Tuning a nanobody against a YlbF/YmcA protein

The starting design was a 123-residue nanobody facing a helical surface of the control of competence regulator ComK, YlbF/YmcA, from Eggerthia catenaformis.

Target sequence (possibly one domain of the protein): MNMDYDLLEQLIESIKQEQCYQDFMKAKRDIDSKQNILLLISRIKEKEQQYQEMMKYKNYISLDDLKEEIRNLKISLYSYNEVIVYNSCLKILNNRLDEISNILFNGVSDELVTSRIGKIYESYFRKV

Starting nanobody: QVQLQESGGGLVQAGGSLRLSCTASGRTFSDYDMGWFRQAPGKEREFVATVNGNGGYTDYADSVKGRFTISRDNAKNTVYLQMNSLKPEDTAVYYCAAGQWGLGFFESDYDYWGQGTQVTVSS

This is the structural model for those sequences.
């Protein structure tokens, strides 16, 4: 039995043609074109990794200065319009992907729930 | 789109315990870092605890460390906050939050929020 991967590829291409995907890809390209934003993101990731590694020494050192540094870097990052637009577009795209996933899952799950054996089992034990 | 629902709040005497639960709906619970925040009347909402997607990293506010334990059950799409040795100062509305951005100390690290559950600790 063969899954029709051509239909899956067509679905993927259809998602990529939706306005929400196109808007997200433009927002991503806008961030990728800004070296100062990319450096700031990289510095935040570096500092967060440093925080996670230093957690095992928490009883011996204070991490408050590092935590405050991360806070200030994130405040700076989230002040960029490109970042604000990116986050908005990402939320819209994720909501759309969730909607598509729910359509697929509900199509399969409905058939599983309606099996005669499943209904008989649940009815028999639930009533007790 | 993640929908979060807290439960388990209530009235408890000082020294007592409560366990809060937060059930998530939507896509892939294990992809999200989960956190608990709380807000006492007239105060800013503050961080309480966080756990990452696979449960390998947890952290706590200093005010609750040693008394509260965060955990998650990815099979049930649920995060828990076990609160022991409760003090009147723990009285607040407790919020569950979900996000994918960083260490989880800051409200800005979380994209989705529950409606909150009241915890009241009496003397």
């Amino acid at each position: 039995m063969n899954m029709d991967y051509d239909l899956l590829e067509q679905l993927i291409e259809s998602i990529k043609q939706e306005q929400c995907y196109q808007d997200f890809m433009k927002a991503k390209r806008d961030i990728d074109s800004k070296q100062n934003i990319l450096l700031l993101i990289s510095r935040i990731k570096e500092k967060e990794q440093q925080y996670q590694e230093m957690m095992k020494y928490k009883n011996y050192i204070s991490l408050d200065d590092l935590k405050e540094e991360i806070r200030n870097l994130k405040i700076s990052l989230y002040s960029y319009n490109e970042v604000i637009v990116y986050n908005s577009c990402l939320k819209i795209l994720n909501n759309r992907l969730d909607e598509i996933s729910n359509i697929l899952f509900n199509g399969v799950s409905d058939e599983l729930v309606t099996s005669r054996i499943g209904k008989i089992y649940e009815s028999y034990f639930r009533k007790v | 789109q993640v929908q979060l629902q807290e439960s388990g709040g209530g009235l408890v005497q000082a020294g007592g315990s409560l366990r809060l639960s937060c059930t998530a709906s939507g896509r892939t619970f294990s992809d999200y870092d989960m956190g608990w925040f709380r807000q006492a009347p007239g105060k800013e909402r503050e961080f309480v605890a966080t756990v990452n997607g696979n449960g390998g990293y947890t952290d706590y506010a200093d005010s609750v460390k040693g008394r509260f334990t965060i955990s998650r059950d990815n099979a049930k799409n649920t995060v828990y906050l076990q609160m022991n040795s409760l003090k009147p100062e723990d009285t607040a509305v407790y919020y569950c939050a979900a996000g994918q951005w960083g260490l989880g100390f800051f409200e800005s690290d979380y994209d989705y929020w529950g409606q909150g559950t009241q915890v009241t600790v009496s003397s």

Nothing here was measured: the structures were predicted, and each outcome reflects a computed rating of the interface. Residues are numbered sequentially along each chain, not by an antibody scheme.

CDR3 made most of the contact. Its Leu103 lay against target Glu48, Tyr51 and Gln52, Phe105 against Tyr51 and Lys67, and Phe106 against Ile70, Arg71 and Lys74. Binder Trp101 met target Leu90, while binder Asp109 formed a salt bridge with Lys74. Outside that loop, binder Tyr57 and Asp59 reached the target around Tyr51 and Met55, and binder Arg27 paired with Asp98. All substitutions below are in the nanobody.

1. Ser108Leu changed a CDR3 serine that rested against target Tyr78. The modelled interface improved, and this candidate became the current lead. Leu108 kept the packing and added a backbone hydrogen bond with Tyr78, while binder Gln1 gained one with target Asn95. A larger nonpolar side chain probably covers the aromatic ring better than serine does.

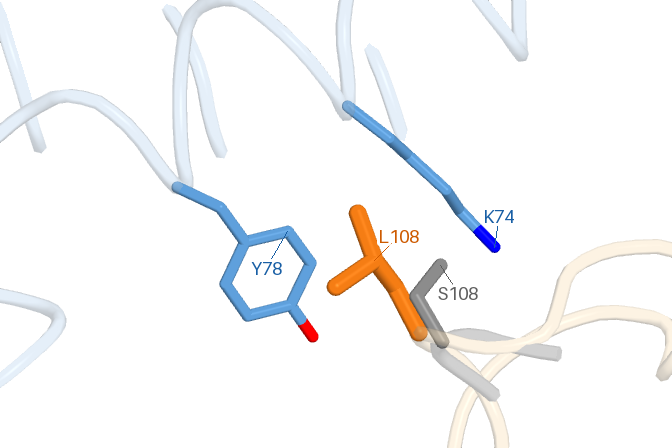
Ser108Leu beside target Lys74 and Tyr78, with the old side chain in gray, the new one in orange and target residues in blue. Here and below, any dashes link polar atoms that lie close in one sampled model; the text goes by what most predictions agree on, which may be fewer bonds.

2. Phe105Asn and Tyr112Asp replaced CDR3 aromatics that packed against target Tyr51 and Lys67, and against target Lys91, respectively. Predicted binding was sharply reduced. No reliable pose emerged, so the new contacts are unknown. Small polar groups plausibly lost the cover that the rings gave the target tyrosine and the lysines' hydrocarbon stems.

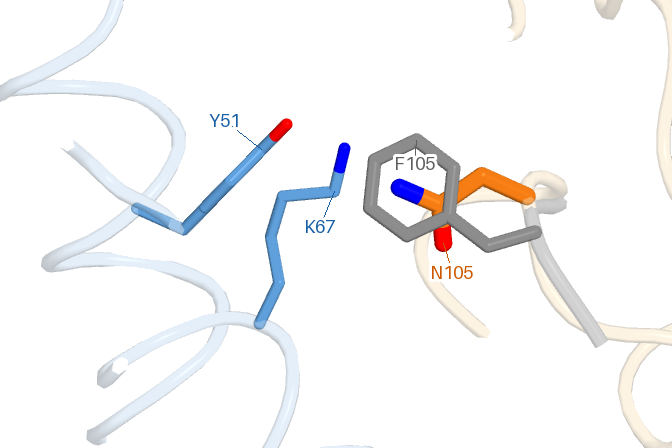
Phe105Asn with target Tyr51 and Lys67.

3. Asp59Tyr altered a CDR2 residue hydrogen-bonded to target Tyr51, and Phe106Ile a CDR3 residue lying on target Ile70, Arg71 and Lys74. This candidate underperformed badly in silico and could not be placed with confidence. Losing the aspartate's hydrogen bond may have mattered, but the two effects cannot be separated.

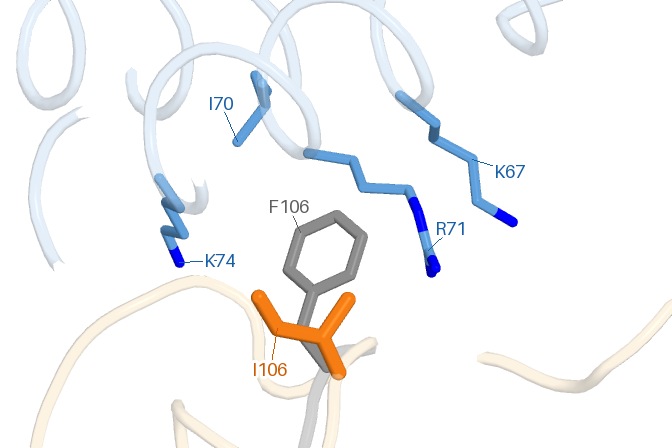
Phe106Ile, overlaid on the earlier pose, with target Lys67, Ile70, Arg71 and Lys74.

4. Arg27Trp came with Leu103Ile. In the current lead, CDR1 Arg27 hydrogen-bonded to target Asn102, and Leu103 sat against target Glu48, Tyr51 and Gln52. The modelled interface deteriorated severely, leaving no dependable arrangement. Isoleucine branches nearer the backbone than leucine and may have fitted poorly, though the bulky tryptophan could equally be responsible.

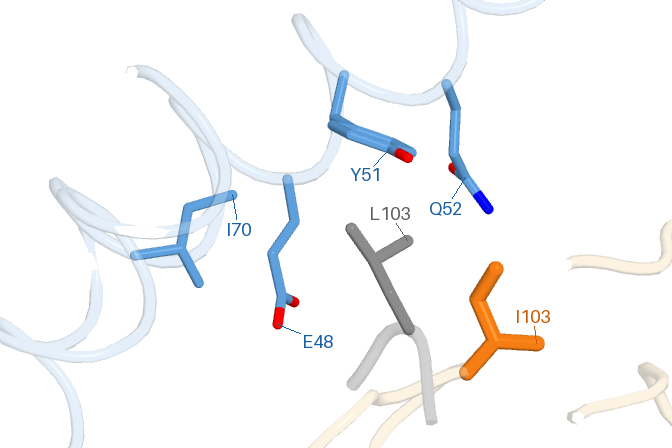
Leu103Ile, overlaid on the earlier pose, with target Glu48, Tyr51, Gln52 and Ile70.

5. Phe106Tyr added a hydroxyl to the ring on target Ile70, Arg71 and Lys74, while Asp111Asn neutralized a CDR3 residue that only grazed target Lys91. The pair was predicted to impair binding greatly, and the pose became uncertain. Burying a hydroxyl can be costly, but no contacts were available to explain such a drop from modest changes.

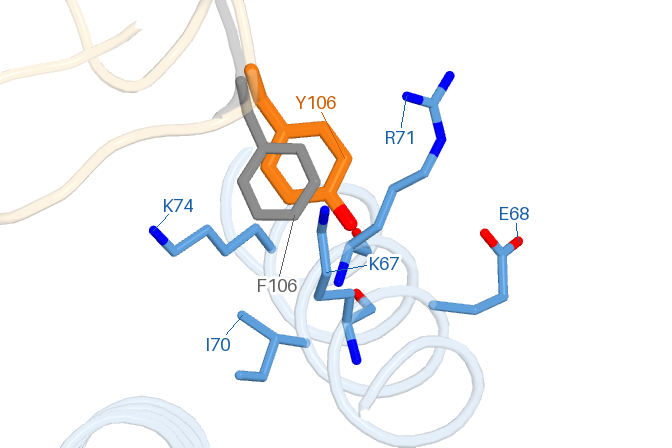
Phe106Tyr, overlaid on the earlier pose, with target Lys67, Glu68, Ile70, Arg71 and Lys74.

6. Leu103Met and Phe105Asp changed the CDR3 residues flanking target Tyr51, which also touched target Glu48 and Gln52, and Lys67, respectively. Predicted binding fell steeply, with no trustworthy placement. Aspartate could in principle pair with the lysine, but it probably made a poor replacement for a ring packed against tyrosine.

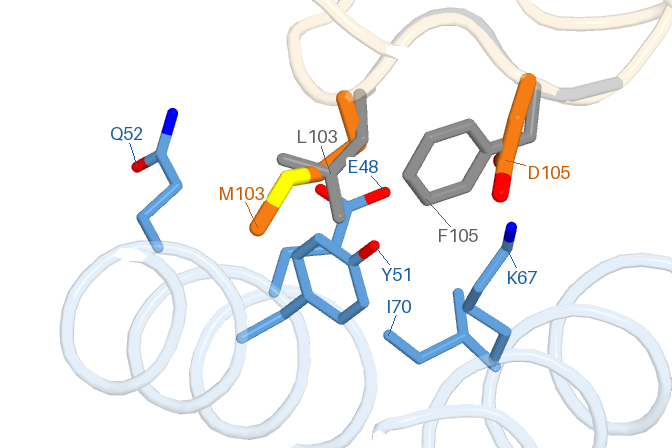
Leu103Met and Phe105Asp, overlaid on the earlier pose, with target Glu48, Tyr51, Gln52, Lys67 and Ile70.

7. Tyr57Gln replaced a CDR2 residue that now just brushed target Tyr51 and Met55, and Leu108Ile reshaped the side chain on target Tyr78. In silico, the candidate underperformed by a wide margin and found no convincing pose. Position 108 may be sensitive to shape, or Tyr57 may matter more than its light contact suggested.

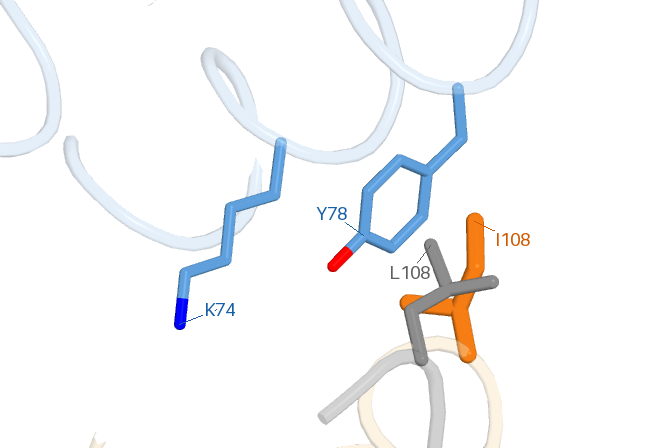
Leu108Ile with target Lys74 and Tyr78.

8. Trp101Leu shrank a CDR3 residue then lying against target Ile44 and Lys74, and Leu108Glu put a charge where leucine met target Tyr78. Predicted binding was reduced, and the binder's position was unresolved. Both substitutions removed nonpolar surface, a likely cause.

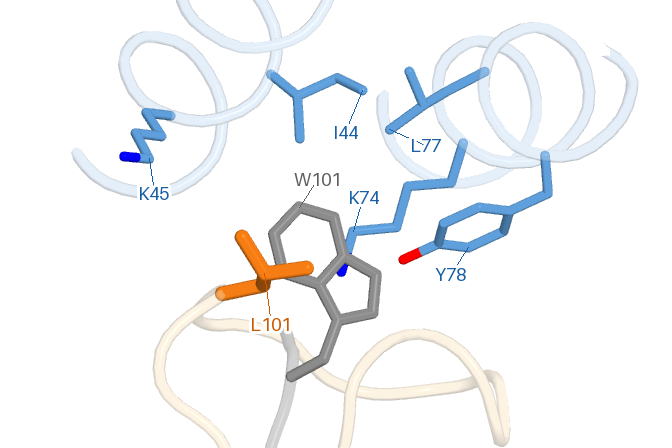
Trp101Leu with target Ile44, Lys45, Lys74, Leu77 and Tyr78.

9. Leu103His and Phe105Val returned to the residues covering target Glu48, Tyr51, Gln52 and Lys67. The modelled interface deteriorated drastically, and no credible complex resulted. Histidine is more polar than leucine and valine much shorter than phenylalanine, so packing around Tyr51 may have suffered on either side.

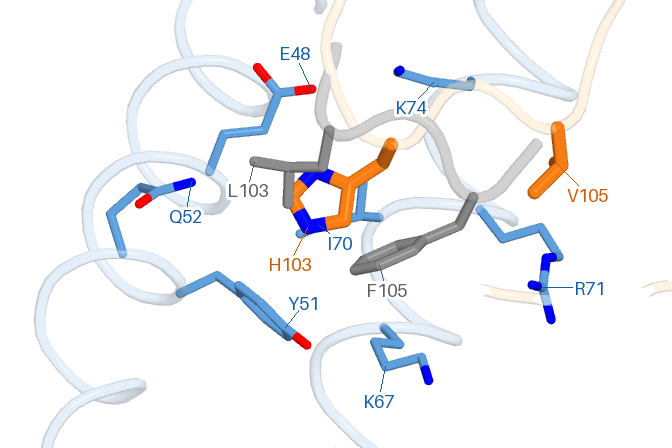
Leu103His and Phe105Val with target Glu48, Tyr51, Gln52, Lys67, Ile70, Arg71 and Lys74.

10. Arg27Leu removed the side chain that hydrogen-bonded to target Asn102, and Leu108His replaced the leucine on target Tyr78. Together they were predicted to impair binding heavily, with the docking left in doubt. Leucine's side chain cannot hydrogen-bond at 27, and histidine is less hydrophobic at 108. Either could have contributed.

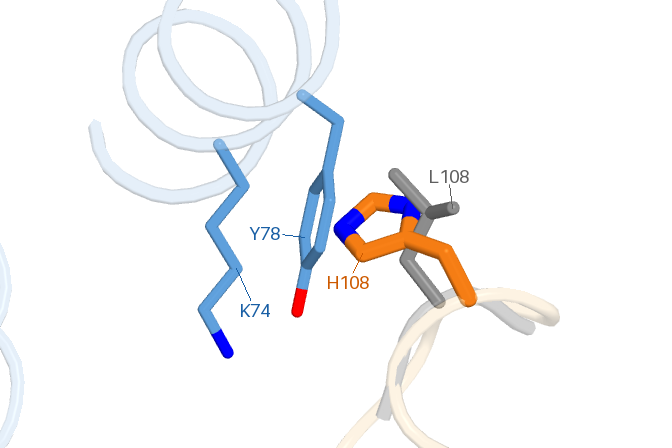
Leu108His, overlaid on the earlier pose, with target Lys74 and Tyr78.

11. Tyr57Pro affected the light contact with target Tyr51 and Met55, while Leu103Tyr enlarged the residue against target Glu48, Tyr51 and Gln52. This candidate substantially underperformed the current lead in silico and lacked a settled pose. Proline may have distorted CDR2, or tyrosine may have crowded the leucine's site.

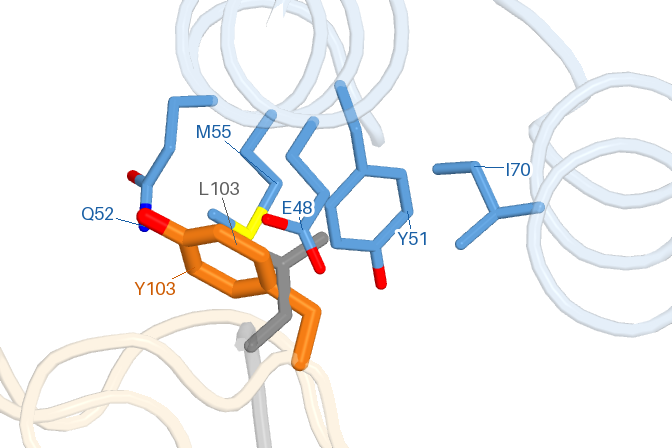
Leu103Tyr with target Glu48, Tyr51, Gln52, Met55 and Ile70.

12. Asp31Thr in CDR1 and Gly53Arg in CDR2 changed residues with no consistent target contact. Predicted binding improved, and both were carried forward. Neither new residue engaged the target steadily either. Binder Tyr112 gained a hydrogen bond to target Asn95, while binder Gln1 lost its backbone bond there. The contacts do not explain the gain, which may have been indirect.

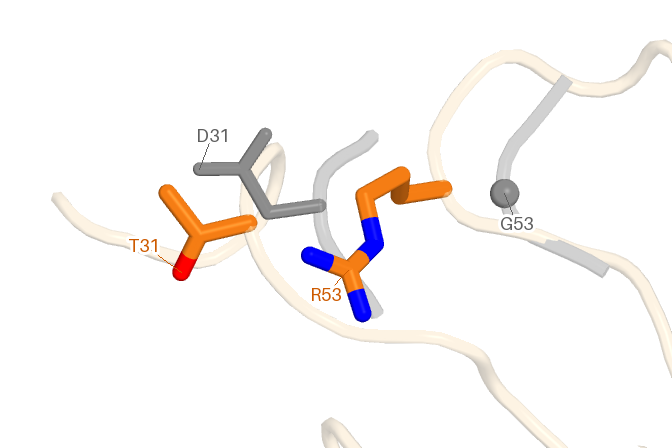
Asp31Thr and Gly53Arg, with no target residue close enough to draw.

13. Phe106Val trimmed the ring then spanning target Lys67, Ile70, Arg71 and Lys74, and Asp111Gln changed a residue with a backbone hydrogen bond to target Lys91. The candidate outperformed the current lead in silico and replaced it. Val106 retained Arg71 and Lys74, and Gln111 kept the backbone bond. Binder Phe105 now reached target Ile70, while binder Trp101 left Lys74. The smaller valine may have let the neighboring ring settle in, although Gln111 could share the credit. Since a ring at 106 proved dispensable, losing it was probably not the whole story in candidate 3.

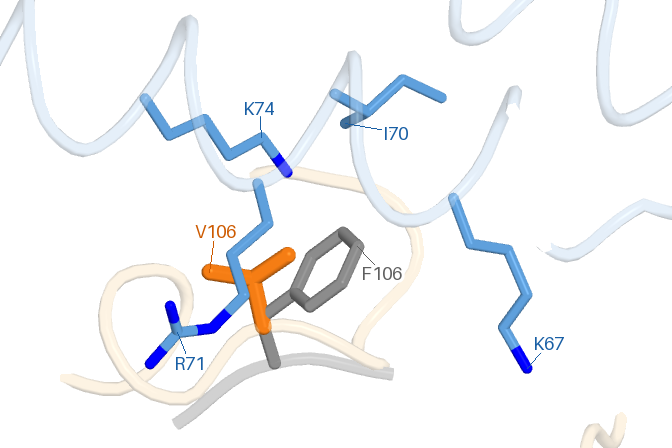
Phe106Val with target Lys67, Ile70, Arg71 and Lys74.

14. Arg27Tyr was paired with Gln100Leu. Arg27 by then hydrogen-bonded to target Asn102 and Asn106 and packed against Asn102 and the target's own Phe105, while CDR3 Gln100 hydrogen-bonded to target Asn94. The modelled interface improved, making this the current lead. Tyr27 packed against all of the arginine's partners, with a hydrogen bond to Asn106 and a backbone one with Asn102. Leu100 rested on Asn94, which now hydrogen-bonded to binder Tyr32 and Tyr112, and binder Asp59 gained packing on target Tyr51. Tyrosine's ring and hydroxyl may suit this mixed patch better than the tryptophan or leucine tried earlier, but no variant isolated it.

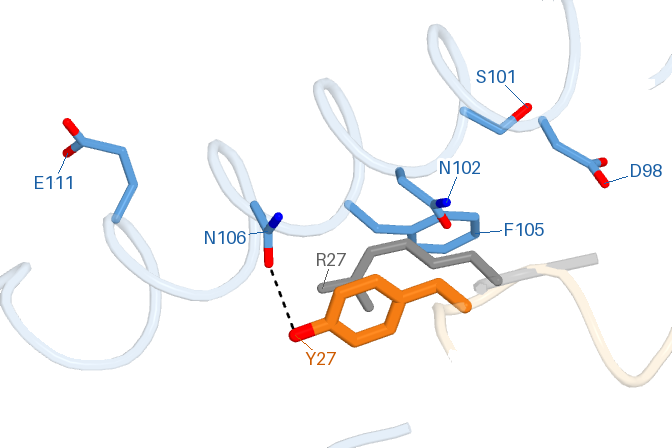
Arg27Tyr with target Asp98, Ser101, Asn102, Phe105, Asn106 and Glu111.

15. Phe105Tyr added a hydroxyl to the binder ring on target Tyr51, Lys67 and Ile70, and Val106Asp charged the position against target Arg71 and Lys74. Predicted binding was greatly reduced, so neither was kept. Asp106 formed a salt bridge with Arg71, but the valine's packing was gone and Tyr105 lost Ile70. The pose shifted: binder Tyr27 moved toward target Asp98 and Ser101, giving up its hydrogen bonds with Asn102 and Asn106. The new charge pair apparently could not repay the lost nonpolar fit.

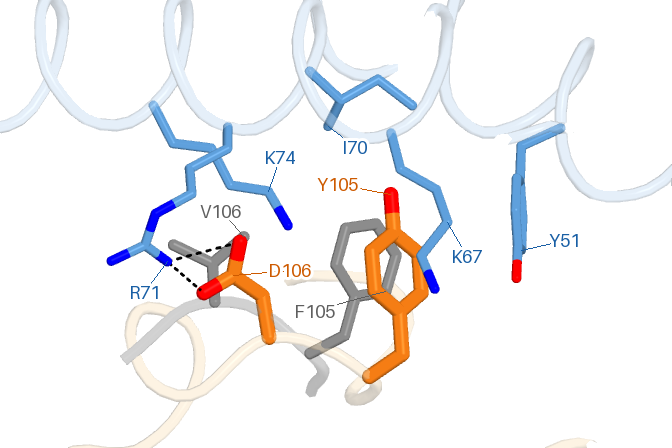
Phe105Tyr and Val106Asp with target Tyr51, Lys67, Ile70, Arg71 and Lys74.

The best design overall was candidate 14, carrying Arg27Tyr, Asp31Thr, Gly53Arg, Gln100Leu, Phe106Val, Ser108Leu and Asp111Gln. It far outperformed the starting nanobody in silico, and its interface was predicted with confidence.

Final sequence: QVQLQESGGGLVQAGGSLRLSCTASGYTFSTYDMGWFRQAPGKEREFVATVNRNGGYTDYADSVKGRFTISRDNAKNTVYLQMNSLKPEDTAVYYCAAGLWGLGFVELDYQYWGQGTQVTVSS

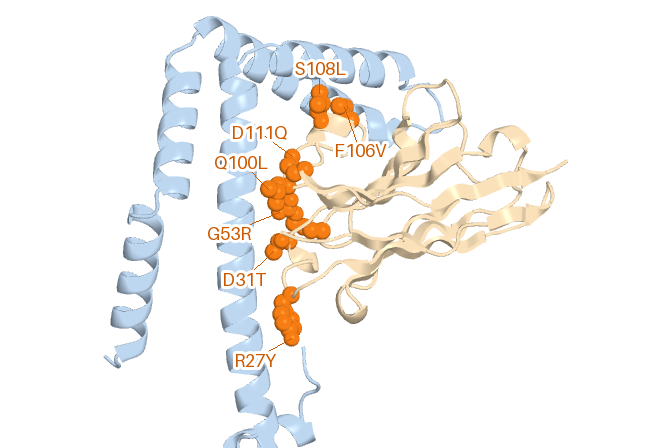
The final complex, with the target in pale blue, the binder in pale orange and side chains that differ from the start as orange spheres.

For this target, the predictions favor a nonpolar CDR3 core: Leu103 and Phe105 around target Tyr51, a compact Val106 against Arg71 and Lys74, and Leu108 on Lys74, Ile75 and Tyr78, with Trp101 on Leu90. Around that core they favor polar partners: binder Tyr27 at target Asn102 and Asn106, binder Tyr32 and Tyr112 at Asn94, and binder Asp59 and Asp109 pairing with Lys67 and Lys74.

They disfavor polar or charged replacements in the core, even beside a lysine or arginine, and every candidate that altered binder Leu103 or Phe105 fared far worse. Only Ser108Leu was tested alone, so the other preferences are inferences from paired substitutions and modelled contacts.